# Mutating a minibinder against an SCP2 sterol-binding domain

The target is an SCP2 sterol-binding domain-containing protein from Actinomycetota, of which this sequence may represent one domain.

Target sequence: MAETEDPMGAIAEADASELAGMVGKLSDEQLAEGMADPGNRKRILDEIFNRMAEHVDPAKIADLDAVIHFVITDAPGGGADTYEAVFKDGAVTVNEEPTTDEPKVAITAPPVPFLKLVTGQESGPAMFMTGKLKIKGDLMFASQMASFFAIPSGS

The site combines exposed nonpolar side chains (P125, A126, F128, M129, L139, M140) with charged neighbors (K116, E122, K132, K134). An 88-residue helical minibinder addresses it.

Starting binder: SSSSEEDEELLSKYFDEGPIPEDIFEEYEELSDEELSEEEQEYMEKNFIKIIKEGEKKGLSKEEIREIIYDKVREFFREMRERRRRRR

Predicted complex (target, then binder):
Amino acid sequence: MAETEDPMGAIAEADASELAGMVGKLSDEQLAEGMADPGNRKRILDEIFNRMAEHVDPAKIADLDAVIHFVITDAPGGGADTYEAVFKDGAVTVNEEPTTDEPKVAITAPPVPFLKLVTGQESGPAMFMTGKLKIKGDLMFASQMASFFAIPSGS
Amino acid sequence: SSSSEEDEELLSKYFDEGPIPEDIFEEYEELSDEELSEEEQEYMEKNFIKIIKEGEKKGLSKEEIREIIYDKVREFFREMRERRRRRR
């Protein structure tokens, strides 16, 4: 039982399936420190959204026609990063640069709450009710789509 | 800490079943764009955990405990709205 690993190195090398385990083991401060590094942040966010697009169930999104923004705050240079998920014709496309300023739903969170949401370490509904997520737009739609963006635990 | 991790699992047990009542969404929309502070978030989380632990000790059903939590959420969102108005 040695907690001597380098959390920055672990975060830098984790893929999305390993990330859920890491989010469950590391402290909020360690996760925040890892996401404060611009290279780690970009690699992890890209990995998360690529996995989300790969694992979405086409049957669940078959009739969906919507643009969703995920706004991750506390960018190292200031501001936030917006990932845009476009649901259309039974598929999802992820853009690292938004193509619209009027999505159906925008979900805003700092990095650590975002990681806990997408790795299933904390319940989306619980995070909404405790105020850990800022949600703008169609709240009923947002509540229905929680199962779309959670990545599988890689245990 | 492991106690914090256990608290998050306990919250998930109660919130991952069934839809959120529509009136809670209405209360949330009346908050406008005001964000809750980390202190307010922790306050809510600790209150939910307390409600759950006390309800389970008393033998309340899961549904009864959820209803108490939803009442607390309604009260909290209303209080935050009032706090916003006082600041302005």

All structures and changes in binding are computed predictions, unconfirmed by measurement. Each round mutates the parent, meaning the best binder so far, and is compared with it. Residues numbered above 88 always belong to the target.

## 1. F15V

With F15V in place, predicted binding rises. Binder F15, in a loop, lies against target A126 and M129. Valine keeps both contacts and adds P125, while binder L11 now reaches A126. The smaller side chain may let this segment settle closer. F15V is carried forward.

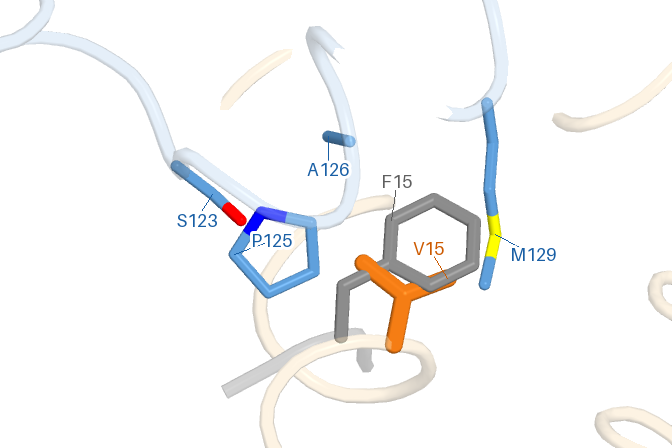
F15V near target P125, A126 and M129, with the old side chain gray, the new one orange and target residues blue. In every panel, a dashed line is a polar contact in that particular model; the description keeps to bonds found in a majority of the models.

## 2. Y28V+E35N

Upon Y28V+E35N, the complex is predicted to form about as readily. In helix 2, binder Y28 contacts F128, I135 and L139 and hydrogen-bonds to the I135 backbone; valine retains only F128. Binder loop residue 35 goes from grazing K134 to hydrogen-bonding with it, so gains may offset losses. The parent stays.

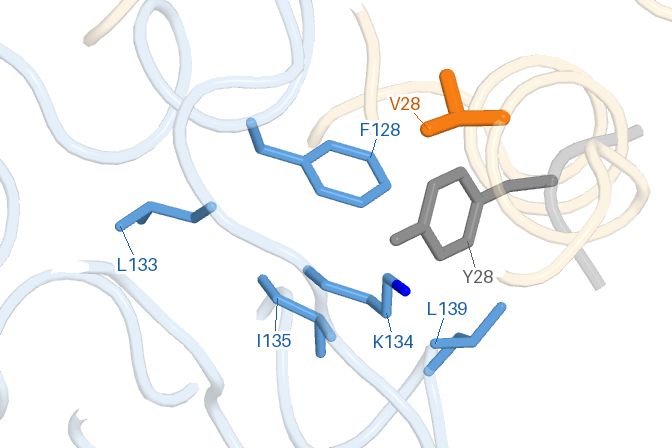
Y28V with target F128, I135 and L139.

## 3. E29Q+F48E

The E29Q+F48E binder is expected to bind about as strongly as the parent. Binder residue 29, in helix 2, keeps its L139 contact. In helix 3, glutamate only brushes M129 and T130, where F48 rested firmly. Binder Y28 gains a hydrogen bond to the L133 backbone, possibly compensating. Neither mutation is kept.

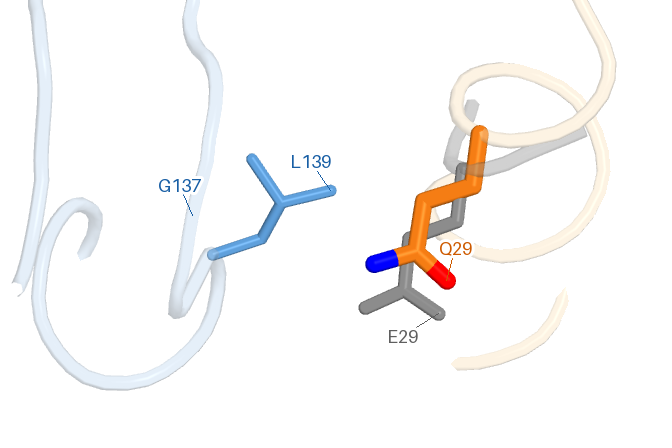
E29Q beside target G137 and L139.

## 4. F25I+L36K

The modelled interface of F25I+L36K is likely worse than the parent's. Binder F25, in helix 2, spans F128, L139 and M140, whereas isoleucine misses F128. Binder loop residue 36, previously just skimming T130 and G131, settles against G131 as lysine. Lost nonpolar coverage is a plausible cost, though the mutations are not separated. Both are discarded.

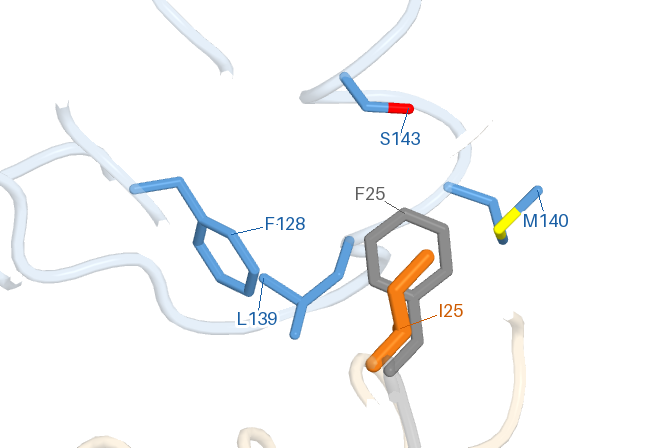
F25I with target F128, L139 and M140.

## 5. E5K+E17N

Once E5K+E17N is made, the binder is predicted to grip more tightly. Neither glutamate has a persistent target contact. In helix 1, binder K5 hydrogen-bonds to the backbone of target L26, despite lying near the like-charged K116, while binder N17, in a loop, lightly touches S123 to P125. The hydrogen bond from binder D16 to S123 disappears, and binder S12 forms one to that residue's backbone. The added polar anchoring may explain the gain. Both mutations are carried forward.

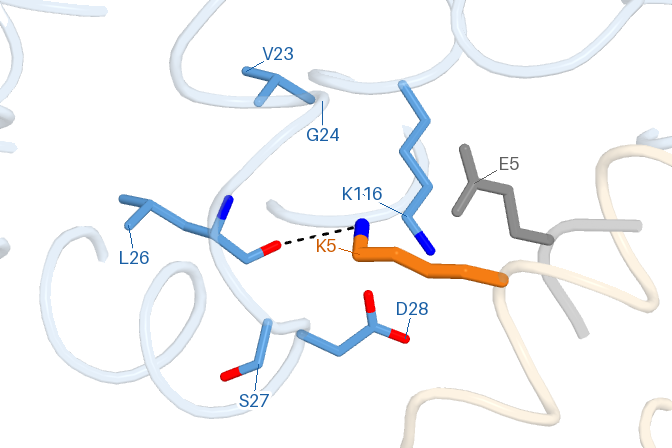
E5K near target L26, D28 and K116.

## 6. L11I+F25L

In the L11I+F25L variant, computed recognition of the target improves. Binder residue 11, in helix 1, loosens its contact with A126. Binder L25 gives up S143 but holds F128, L139 and M140, including the contact that isoleucine missed. Binder K5 gains a salt bridge with target D28, and binder V15 leaves M129. A subtle reseating may be responsible, although neither mutation can be credited alone. Both enter the parent.

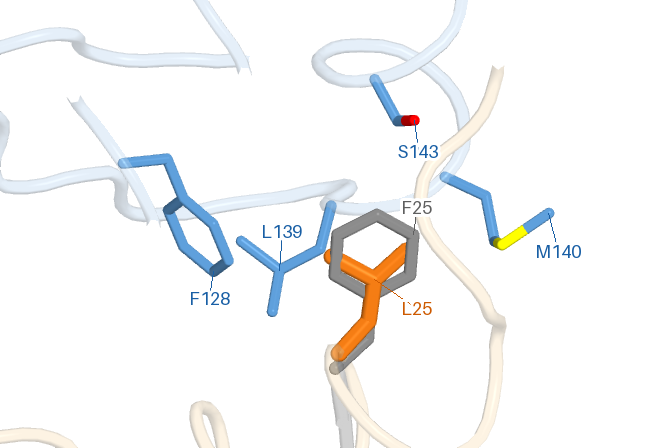
F25L with target F128, L139, M140 and S143.

## 7. E35A+F48H

With E35A+F48H in place, predicted binding falls. Alanine at binder position 35 scarcely reaches K134, which glutamate lay against, and H48 keeps T130 but loses M129. The bridge from binder K5 to target D28 also disappears, as do the contacts of binder S12. Since F48E was tolerated in round 3, reduced packing at 48 is probably not the whole explanation. The parent stays.

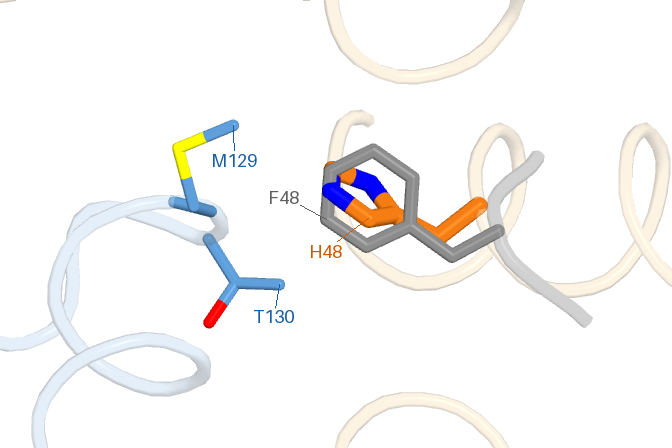
F48H beside target M129 and T130.

## 8. E8Y

Upon E8Y, the complex is predicted to form far less readily. Binder E8, in helix 1, makes salt bridges with K116 and K132, though it sits near the acidic target residues D28 and E122. Tyrosine contacts only E122, and binder K5 loses its backbone hydrogen bonds and salt bridge. The carboxylate appears to position this end of the helix. E8Y is discarded.

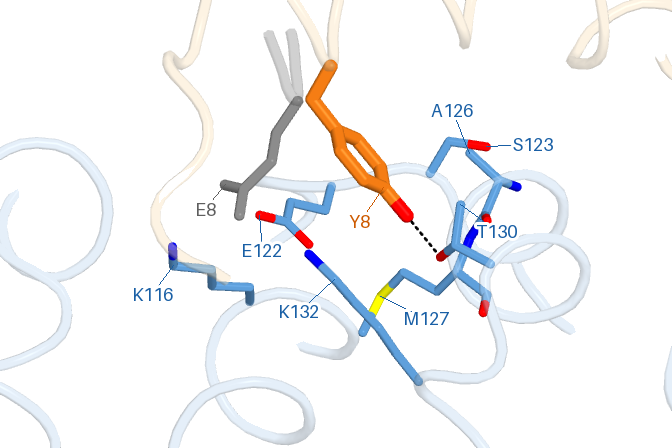
E8Y among target K116, E122 and K132.

## 9. K5R+I20V

The K5R+I20V binder is expected to bind about as strongly as the parent. Like lysine, binder R5 hydrogen-bonds to the backbones of target V23 and L26 and pairs with target D28, suggesting that either long cation serves. In the loop, binder V20 keeps P125 and M129 but loses F128 and S143, with no evident net cost. The parent is unchanged.

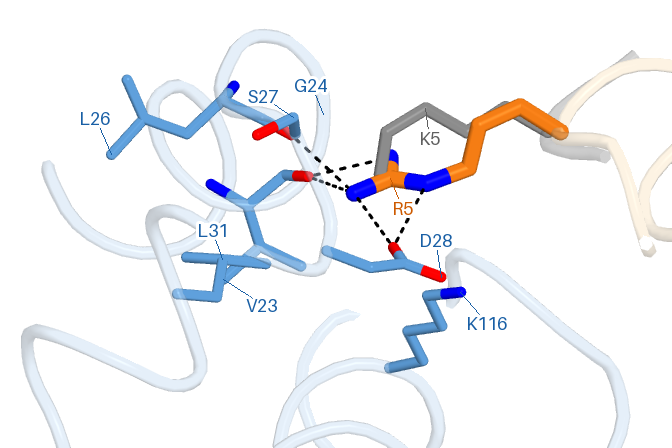
K5R with target V23, L26 and D28.

## 10. Y28F+D33E

The modelled interface of Y28F+D33E is likely far worse than the parent's. Without the hydroxyl, binder F28 loses the I135 hydrogen bond and lies on F128 and M129, away from I135 and L139. Binder residue 33, in a loop, loses a marginal K136 contact, and binder V73 and F77 in helix 4 leave M129 and F128. Valine also lacked the hydrogen bond in round 2, so the displaced ring may matter more than the missing bond. Neither mutation is kept.

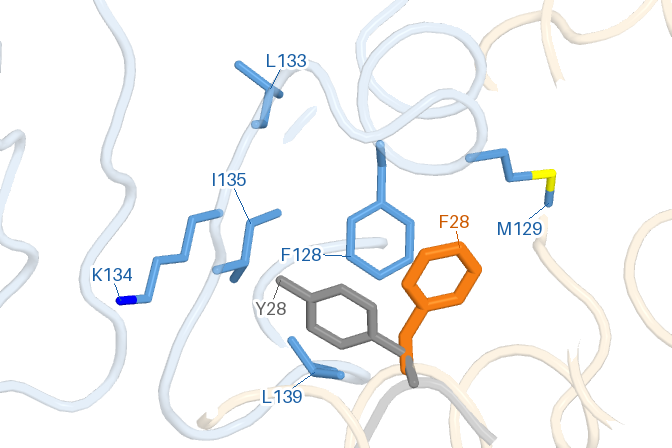
Y28F with target F128, M129, I135 and L139.

## 11. V15I

Once V15I is made, the binder is predicted to grip about as tightly. Isoleucine preserves valine's backbone hydrogen bond to S123 and its contacts with P125 and A126, and adds M129. Either branched aliphatic residue seems to suit this nonpolar spot. The parent retains valine.

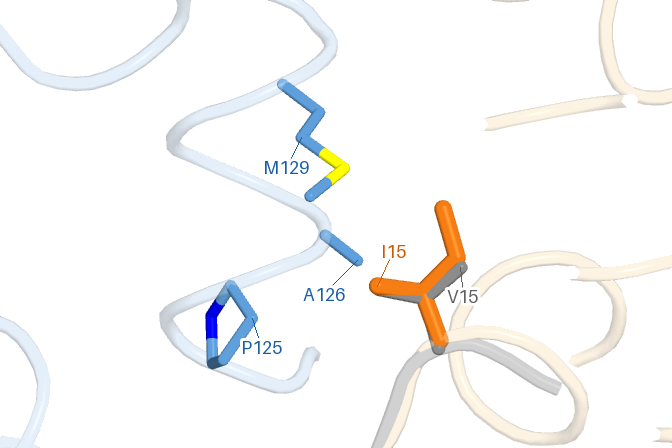
V15I against target P125, A126 and M129.

## 12. K5A+S12H

In the K5A+S12H variant, computed recognition is poorer. Alanine loses every contact of binder K5, including those with target V23, L26 and D28. In helix 1, binder H12 preserves serine's E122 contact and S123 backbone hydrogen bond while also resting on S123. The loss therefore more probably comes from position 5. The parent stays.

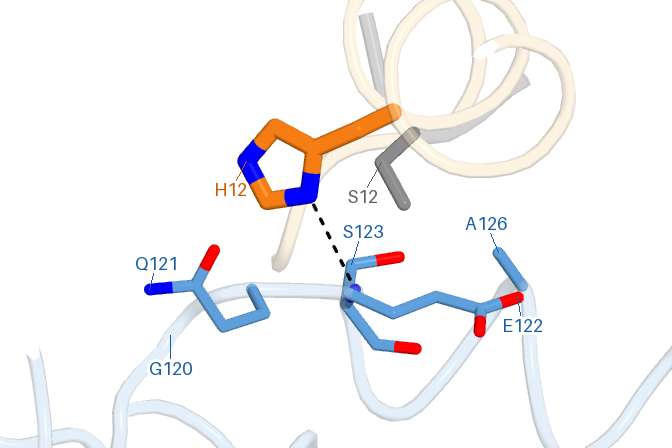
S12H beside target E122 and S123.

## 13. D16K

With D16K in place, predicted binding falls. Binder D16, in a loop, only grazes S123 and P125, and lysine grazes S123 alone. Its neighbors change more: binder V15 and N17 lose hydrogen bonds to S123 and G124, and binder S12 leaves E122. Aspartate may help shape the loop. D16K is discarded.

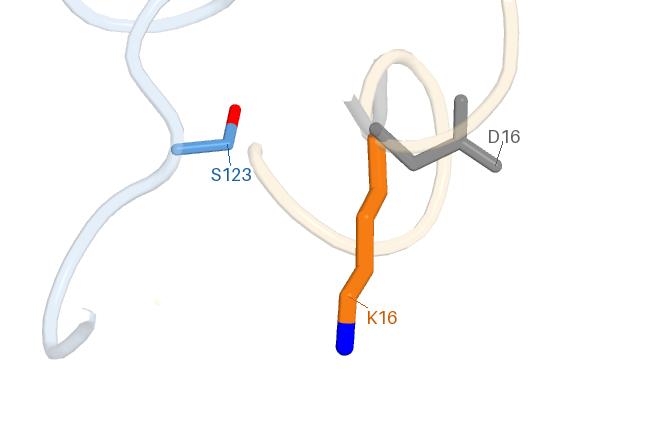
D16K near target S123.

## 14. F48D+Y70F

Upon F48D+Y70F, the complex is predicted to form far less readily. Binder D48 loses M129 and hardly reaches T130, while binder residue 70, in helix 4, still contacts M129. Binder S12 loses E122, and binder N17 loses G124. Aspartate is short and poorly suited to helices, but glutamate was tolerated here and Y70F is not tested alone, so the cause remains uncertain. The parent stays.

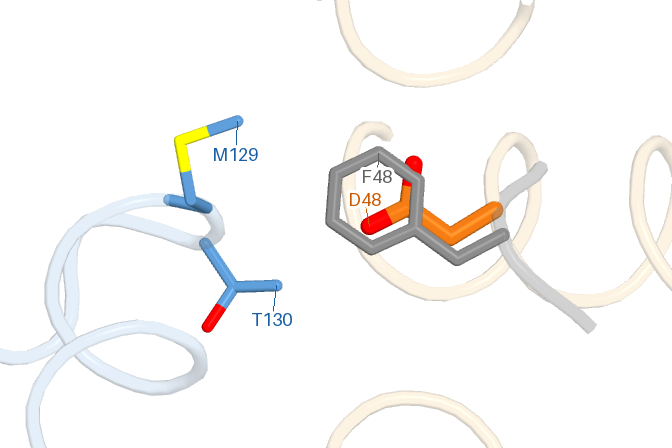
F48D beside target M129 and T130.

## 15. E8I+D16K

The E8I+D16K binder is expected to bind far more weakly than the parent. Binder I8 touches E122 but cannot form the salt bridges with K116 and K132, and binder K5 again loses its hold on target V23, L26 and D28. Binder K16 merely brushes S123. The drop exceeds that of D16K alone and echoes E8Y, supporting a role for the carboxylate. Neither mutation is kept.

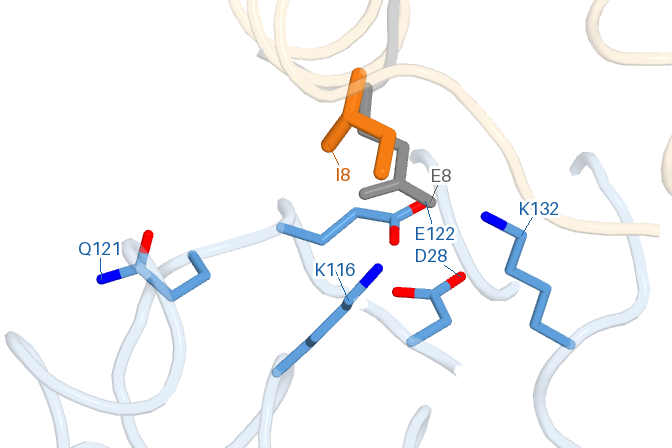
E8I among target K116, E122 and K132.

## What the predictions favor

The best design is the round 6 binder, carrying E5K+L11I+F15V+E17N+F25L. It has a confidently modelled interface and is predicted to bind far better than the start.

Final binder: SSSSKEDEELISKYVDNGPIPEDILEEYEELSDEELSEEEQEYMEKNFIKIIKEGEKKGLSKEEIREIIYDKVREFFREMRERRRRRR

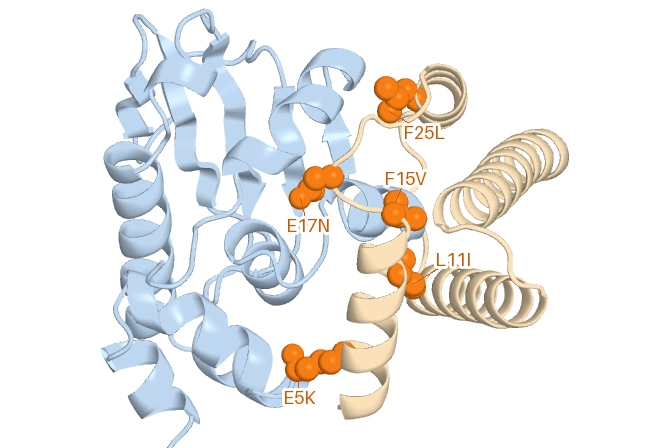
The final complex, with the target pale blue, the binder pale orange and side chains that differ from the start as orange spheres.

At the charged edge, the predictions favor lysine or arginine at binder position 5, reaching target D28 and the nearby backbone, and glutamate at 8, between K116 and K132. Binder S12, V15 and N17 hydrogen-bond along S123 and G124, apparently supported by binder D16.

Over the nonpolar patch, they favor valine or isoleucine at binder position 15, an aliphatic residue at 20, leucine at 25 and tyrosine at 28. Binder F48, Y70, V73 and F77 complete the cover of F128, M129 and T130, while binder Q41 and E45 engage G131 and K132.

The clearest changes to avoid are replacing binder E8 with an uncharged, bulky side chain and placing lysine at 16. K5A, F25I, Y28F, F48H and F48D also warrant caution, although each is predicted to weaken binding only as part of a pair.